The target is PCu(A)C, a copper chaperone from bacteria of the phylum Pseudomonadota. The site on it combines several strands with proline-rich loops and a patch of methionines, and the binder is a helical minibinder of 91 residues. All structures and outcomes here are computed predictions, and none comes from an experiment.

Target sequence: MNVMRSAIASLLLLSASGALAHEYEQGGLHIDHPWSRPAPPMAANGSAYLVINNQGRADDVLLGASTPLAERVEIHTHLMDGDMMKMRQLKSLPIPAGETVSLAPGGHHLMLMGLKQAPQLGDRFPLTLRFEQAGEVEVEISVDGEEAKPAKEVHGYGHHHH

Starting binder sequence: PSDEERLQRFVRSMLKYVEIIVKILKKLNIKSAKKLEKVAKKAKKNGDAKEGFSKIFDELQEIFKENPELRKNKELMRYIFEFLEMLDELL

Predicted structure:
């Protein structure tokens, strides 16, 4: 009987994380437009971006992420340290109930540390987000966004991280 | 595309960000924008992309040291931070 309970639990976990090809929903969170840009061929690091909309009633927290493409994933942001422009790792990123949190170029972003392979335009790769409440959510990162086009204003995030 | 072609595209993309930064700084009447432009032109000719962009970063640091109020310009800072993210990928 233990084998059947284990098989059922495994099937439920797969079903919970099985939404692939488009927007992702889990635990009241909507995750939208997961993407990355092509990295140069010798790149040690890369970046990934996405938008998290918490449509639930409870606050959540992004605790971290992982991908088979890199040794580790870190949540990074920009800060000024005296007269130095620096990026800093965050241990976690709050996702307040009813709010949208953007990870976008020039703001908060997922830094892919120790790339095993530099992503190329048109590639897709899996990335698993770990949330305190929603648990693990696997998304597919689309590699696009090659040219230096000005992002318009930073929406949502730029307004509330100050 | 070959590795060399991919690198050249990445370098050109970084230089476009620097061109935009220079234009914003000139519009804000920052005199050292001309020096940054010269450094960027030398980096375009430099066969060592890491060295060229390192010099661009050093000049940007000097500009912000001389003009600390620029940190309040959100449009400028967005391009600066995007350039720094690309620089971290190159290094």
């Amino acid at each position: 009987m233990n084998v059947m309970r284990s098989a059922i639990a495994s099937l439920l976990l797969l079903s919970a994380s099985g939404a692939l090809a488009h927007e992702y929903e889990q635990g009241g969170l909507h995750i939208d437009h997961p993407w990355s840009r092509p990295a140069p061929p010798m790149a040690a690091n890369g970046s990934a971006y996405l938008v998290i909309n918490n449509q639930g009633r409870a606050d959540d927290v992004l605790l971290g992420a992982s991908t088979p493409l890199a040794e580790r994933v870190e949540i990074h942001t920009h800060l000024m340290d005296g007269d130095m422009m620096k990026m800093r790792q965050l241990k976690s990123l709050p996702i307040p109930a009813g709010e949208t949190v953007s990870l976008a170029p020039g703001g908060h972003h997922l830094m892919l540390m120790g790339l095993k392979q530099a992503p190329q335009l048109g590639d897709r790769f899996p990335l698993t987000l770990r949330f305190e409440q929603a648990g693990e959510v696997e998304v597919e990162i689309s590699v696009d966004g090659e040219e230096a086009k000005p992002a318009k204003e930073v929406h949502g995030y730029g307004h509330h991280h100050h | 595309p070959s590795d060399e072609e991919r690198l050249q595209r990445f370098v050109r993309s970084m230089l476009k960000y620097v061109e935009i930064i220079v234009k914003i700084l000139k519009k804000l009447n920052i005199k050292s924008a001309k020096k940054l432009e010269k450094v960027a032109k030398k980096a375009k000719k430099n066969g060592d992309a890491k060295e060229g962009f390192s010099k661009i970063f050093d000049e940007l640091q000097e500009i912000f040291k001389e003009n600390p109020e620029l940190r309040k310009n959100k449009e400028l800072m967005r391009y600066i931070f995007e350039f720094l993210e690309m620089l971290d990928e190159l290094l």

Each mutant is compared with the parent sequence, meaning the best design up to that point. A substitution is carried forward only if it improves on that parent.

What is the likely effect of Lys65→Arg, in the binder's third helix?

Result: Likely no real change. Lys65 only grazes the target's Asp83, whereas arginine rests against it and forms a salt bridge. The new charge pair brings no clear predicted benefit, perhaps because water competes for both partners.

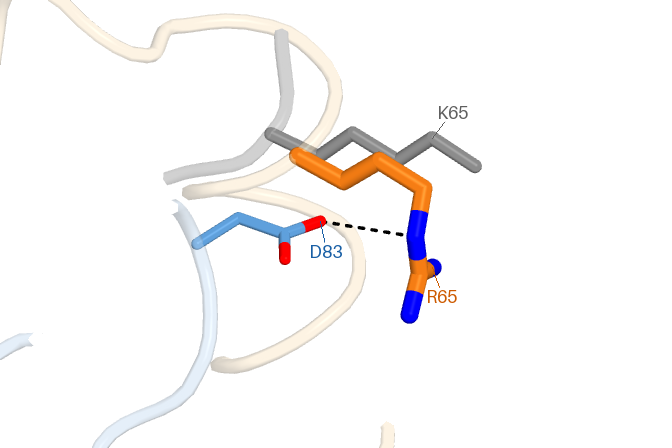
Binder Lys65→Arg beside target Asp83, with the old side chain in gray, the new one in orange and the target residue in blue. Only one of the repeated predictions is pictured each time, with dashes for its possible hydrogen bonds; the description keeps to bonds found in a majority of the models.

Which label fits Asp3→Lys, in the binder's first helix: beneficial, detrimental or neutral?

Result: Detrimental, by prediction. Asp3 lies against the target's Pro41, and with lysine the binder cannot be placed reliably. That contact does not explain the loss, though a negative charge generally suits the start of a helix better than a positive one.

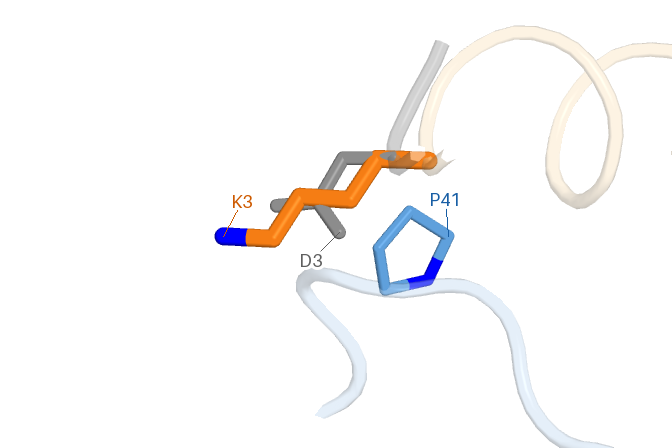
Binder Asp3→Lys beside target Pro41.

Could Gln61→Asn, in the third helix, cost the binder some of its grip?

Result: Yes, the predicted grip loosens. Gln61 sits just within reach of the target's Asp83, Met84 and Met85. Asparagine keeps the amide on a shorter side chain, but yields no dependable model of the complex, so the cause remains unclear.

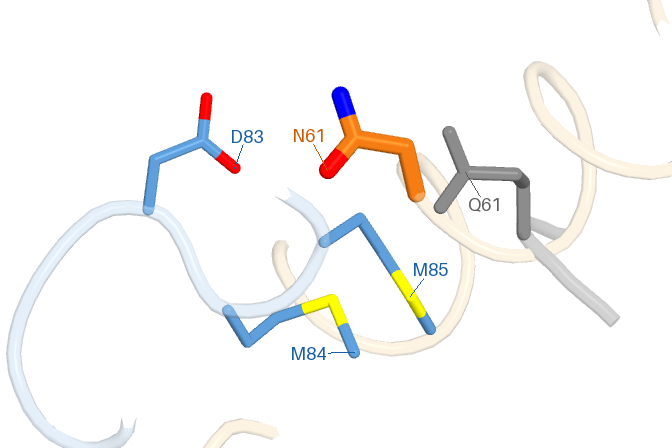
Binder Gln61→Asn near target Asp83, Met84 and Met85.

Suppose you are deciding whether to order the Ser13→Trp mutant, altered in the first helix. Does it bind better or worse than the parent sequence?

Result: Neither, predicted binding is about the same. Serine skims the target's Glu147 and Ala148, while the much larger tryptophan leans on Arg37 and Glu147. Extra contact does not automatically make a better design.

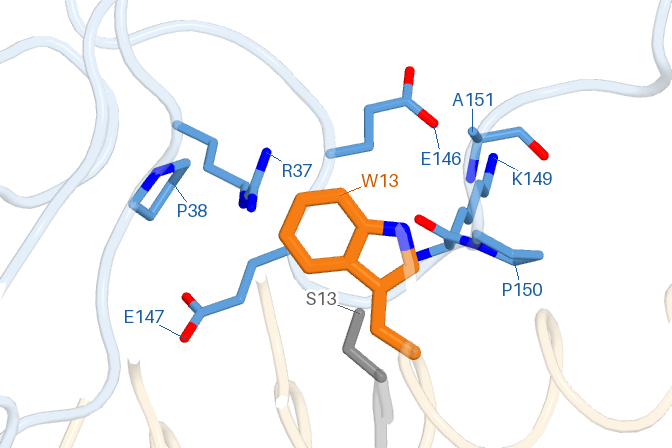
Binder Ser13→Trp among target residues including Arg37, Glu146 and Glu147.

What is the likely effect of Phe81→Ser, in the binder's fifth helix?

Result: Likely a large loss in binding. The phenylalanine ring nestles against the target's His78 and Gly106, and the serine mutant has no trustworthy placement. A small hydroxyl side chain probably leaves that surface uncovered.

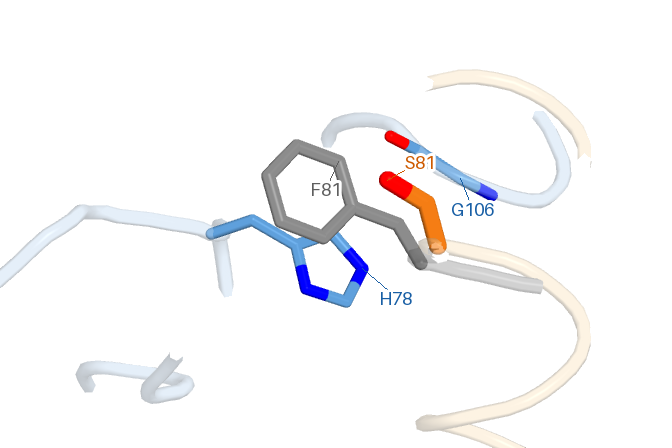
Binder Phe81→Ser, overlaid on the parent's pose, with target His78 and Gly106.

Is Met86→Ile, also in the fifth helix, beneficial, detrimental or neutral?

Result: Neutral in the prediction. Methionine hardly reaches the target's Arg37, while branched isoleucine meets both Arg37 and Ala148. The binder's Ser13 and Tyr17 gain contacts along target residues 148 to 150, but its Leu7 and Glu85 stop packing against Pro41 and His78, respectively. These shifts may cancel out.

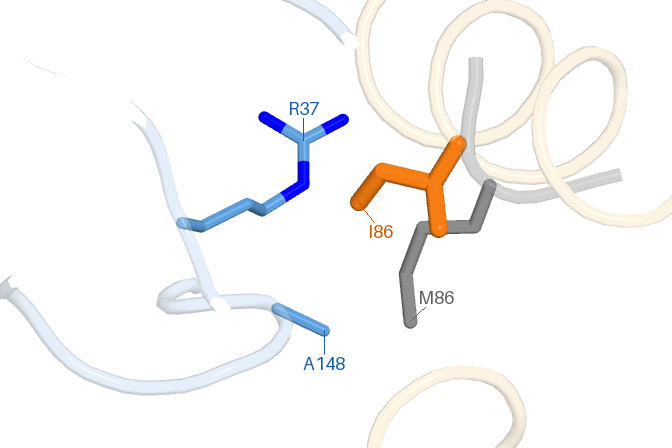
Binder Met86→Ile with target Arg37 and Ala148.

Could Phe81→His weaken the binder's hold on the target?

Result: Yes, the predicted hold loosens greatly. Histidine offers a flat ring in place of the one touching the target's His78 and Gly106, yet no reliable complex emerges. Its ring is smaller and more polar, which suggests that aromatic character alone is not enough.

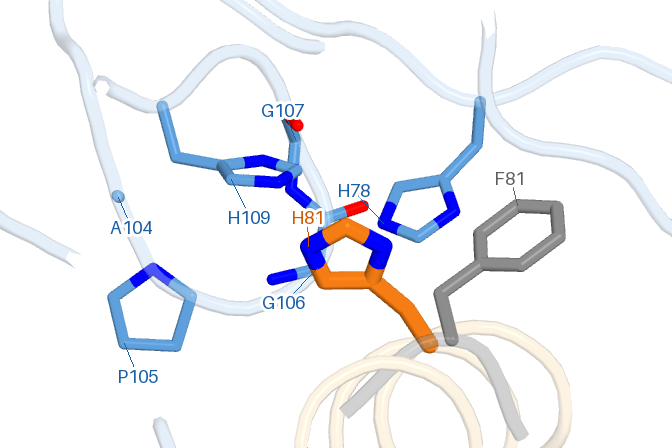
Binder Phe81→His, overlaid on the parent's pose, with target residues including His78, Gly106 and His109.

Would the Gln61→Asp mutant bind better or worse than the parent sequence?

Result: Neither, it is expected to bind about as well. Aspartate trades glutamine's glancing contacts for packing against the target's Met85. The binder's Phe57, Phe64 and Met77 gain contacts with target Met84 or Met85, while its Leu7 and Arg71 give up contacts with Pro41 and Met80. Since aspartate is as short as asparagine, length alone cannot explain the earlier loss here.

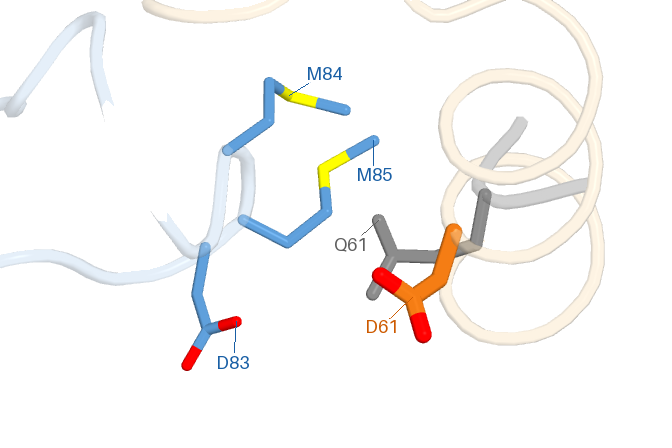
Binder Gln61→Asp near target Asp83, Met84 and Met85.

What is Phe81→Met likely to do to the binder?

Result: Likely a loss in binding, though a smaller one than with serine or histidine. Again the complex cannot be modelled with confidence. Methionine is nonpolar but flexible, so it may only partly replace a broad ring against the target's His78 and Gly106.

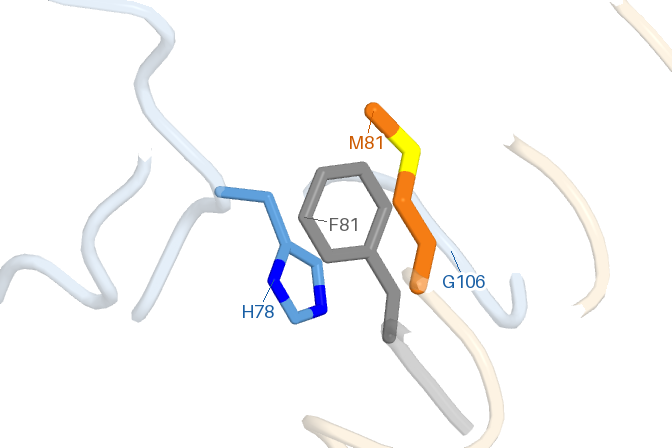
Binder Phe81→Met with target His78 and Gly106.

How would you label Phe10→Leu, in the binder's first helix: beneficial, detrimental or neutral?

Result: Predicted to be strongly detrimental. Phe10 rests on the target's Pro40, and with leucine the binder's position becomes uncertain. Aromatic faces pair well with proline rings, and leucine, although hydrophobic, probably lacks the reach and flatness to do the same.

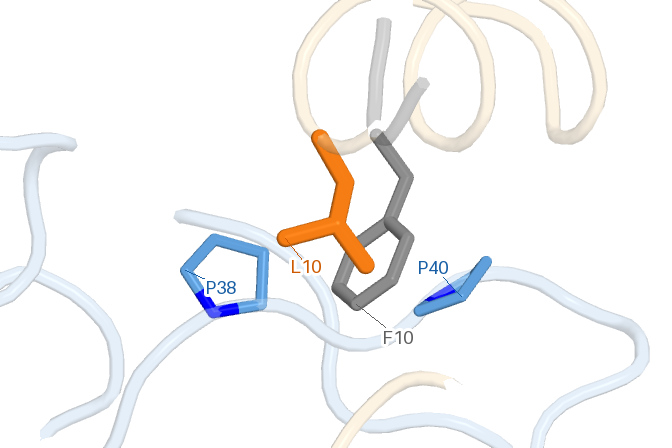
Binder Phe10→Leu with target Pro38 and Pro40.

Could Asp88→Ala, in the fifth helix, cost the binder some of its grip?

Result: No, the predicted grip tightens. Asp88 presses a charged side chain against the target's nonpolar Met87. Alanine gives up that contact and makes a backbone hydrogen bond to target Asn45, while the binder's Gln61 settles against Met85. Removing a poorly matched charge may help, as may alanine's preference for helices. Ala88 joins the parent sequence.

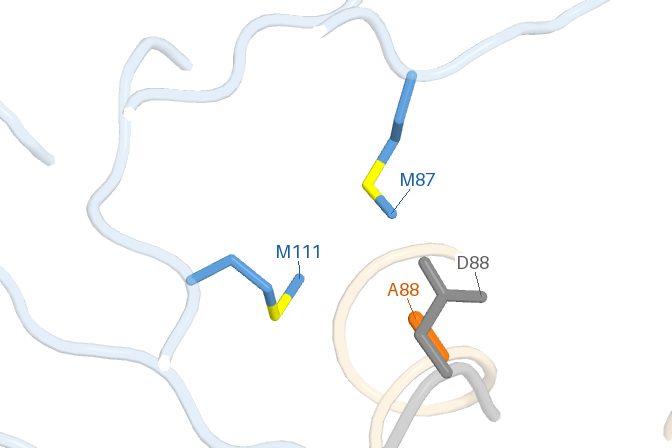
Binder Asp88→Ala with target Met87 and Met111.

If you add Leu60→Met in the third helix, does the mutant bind better or worse than this new parent?

Result: Neither, computed binding stays about level. Both nonpolar side chains only brush the target's Met85. That methionine gains contact with the binder's Met77 and loses it with Leu84, apparently an even exchange.

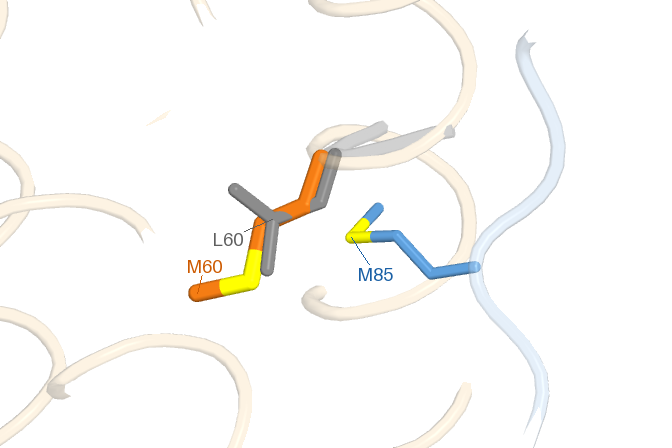
Binder Leu60→Met beside target Met85.

What is the likely effect of Glu89→Tyr, near the end of the binder's fifth helix?

Result: Likely a large gain in binding. Glutamate forms a salt bridge with the target's Arg37, touches Asn45 and Gly46, and hydrogen-bonds to Ser47. Tyrosine loses the salt bridge but lies against all four residues and Ala39, with hydrogen bonds to both the side chain and backbone of Ser47. Its own backbone bonds to that of target Ala44 and Asn45.

Elsewhere, the binder's Tyr17 gains a hydrogen bond to target Arg37, and its Phe57 and Met77 meet target Met85 as Leu84 lets go. A ring tipped with a hydroxyl probably suits position 89 because it fills space while still serving polar partners. The parent sequence now carries Ala88 and Tyr89.

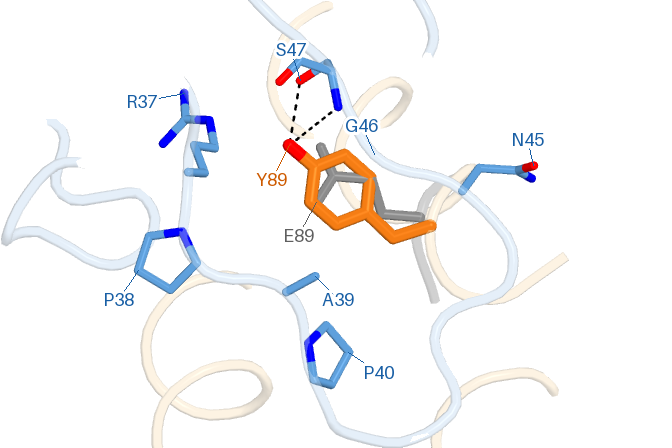
Binder Glu89→Tyr with target residues including Arg37, Ala39, Asn45, Gly46 and Ser47.

Is Tyr17→Lys, in the binder's first helix, beneficial, detrimental or neutral?

Result: Neutral, as modelled. Tyrosine hydrogen-bonds to the target's Arg37 and touches Ala148, whereas lysine merely skims Glu146. A few other contacts lapse too, but the binder's Arg6 gains a bond to the backbone of target Ala118, and Tyr89 reaches Pro40. The contacts of Tyr17 appear dispensable.

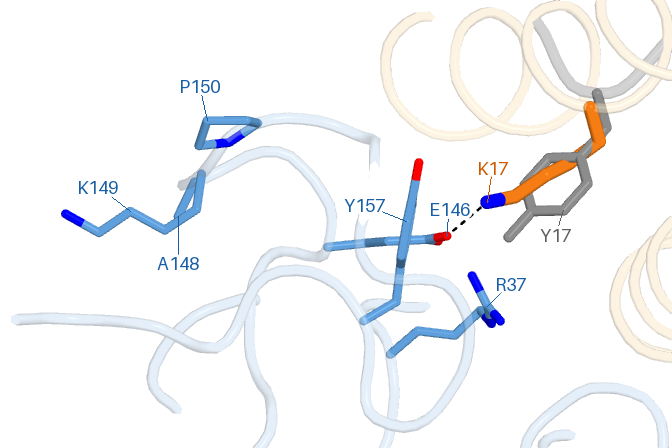
Binder Tyr17→Lys with target residues including Arg37, Glu146 and Ala148.

Could Ser13→Asp loosen the binder's grip?

Result: No, the predicted grip stays much as before. In this parent, serine lies against the target's Glu147. Aspartate keeps the contact but brings two negative charges close together. Water may screen the repulsion, or small contact shifts elsewhere may offset it.

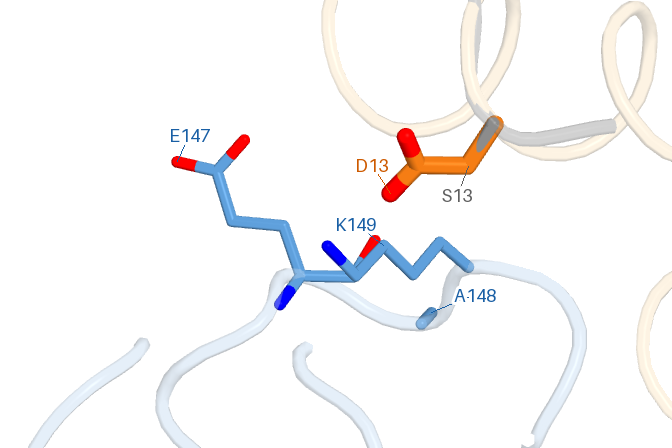
Binder Ser13→Asp with target Glu147, Ala148 and Lys149.

Suppose you could order the Met77→Val mutant, altered in the fifth helix. Would it bind better or worse than the parent sequence?

Result: Neither, predicted binding is similar. Methionine spans the target's Met80 and Met85, while the shorter valine reaches only Met80. The binder's Phe64 now touches target Met80 and its Leu84 touches Lys86, which may make up the difference.

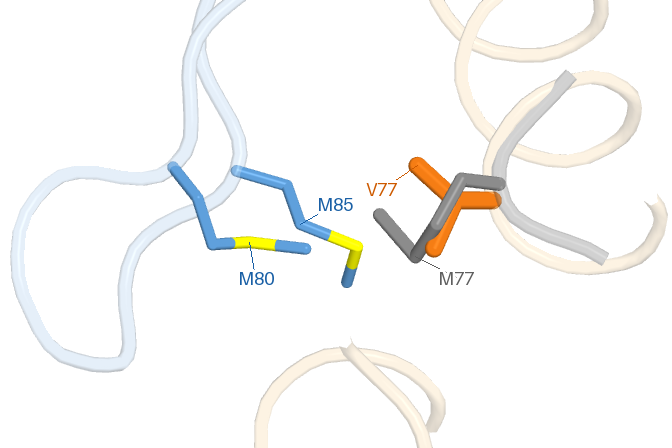
Binder Met77→Val with target Met80 and Met85.

The best design overall carries Asp88→Ala and Glu89→Tyr, and is predicted to bind far better than the start, with a confidently modelled interface.

Final binder sequence: PSDEERLQRFVRSMLKYVEIIVKILKKLNIKSAKKLEKVAKKAKKNGDAKEGFSKIFDELQEIFKENPELRKNKELMRYIFEFLEMLAYLL

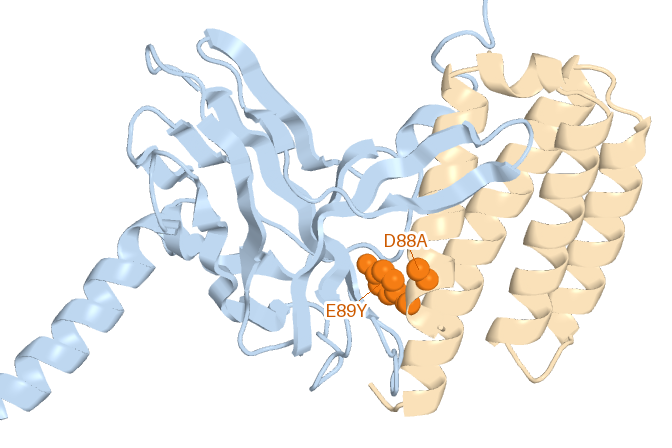
The whole final complex, with the target in pale blue, the binder in pale orange and the side chains of binder Ala88 and Tyr89 as orange spheres.

For this target, the predictions favor three aromatic residues on the binder: Phe10 against the target's Pro40, Phe81 against His78 and Gly106, and Tyr89 packing and hydrogen-bonding around Ser47. They prefer small, uncharged alanine to aspartate at binder position 88. In the final model, the binder's Phe57, Phe64, Met77 and Ile80 cover the target's methionine patch, and its Glu85 hydrogen-bonds to target Tyr49, His78 and Gly106, although of these only Met77 is tested.

The substitutions to avoid are Phe10→Leu, Asp3→Lys, Gln61→Asn, and serine, histidine or methionine at position 81. Binder positions 13, 17, 60, 65, 77 and 86 tolerate the substitutions tried without a clear gain. Overall, the predictions favor well-fitted rings over added bulk or an extra salt bridge at lightly engaged positions.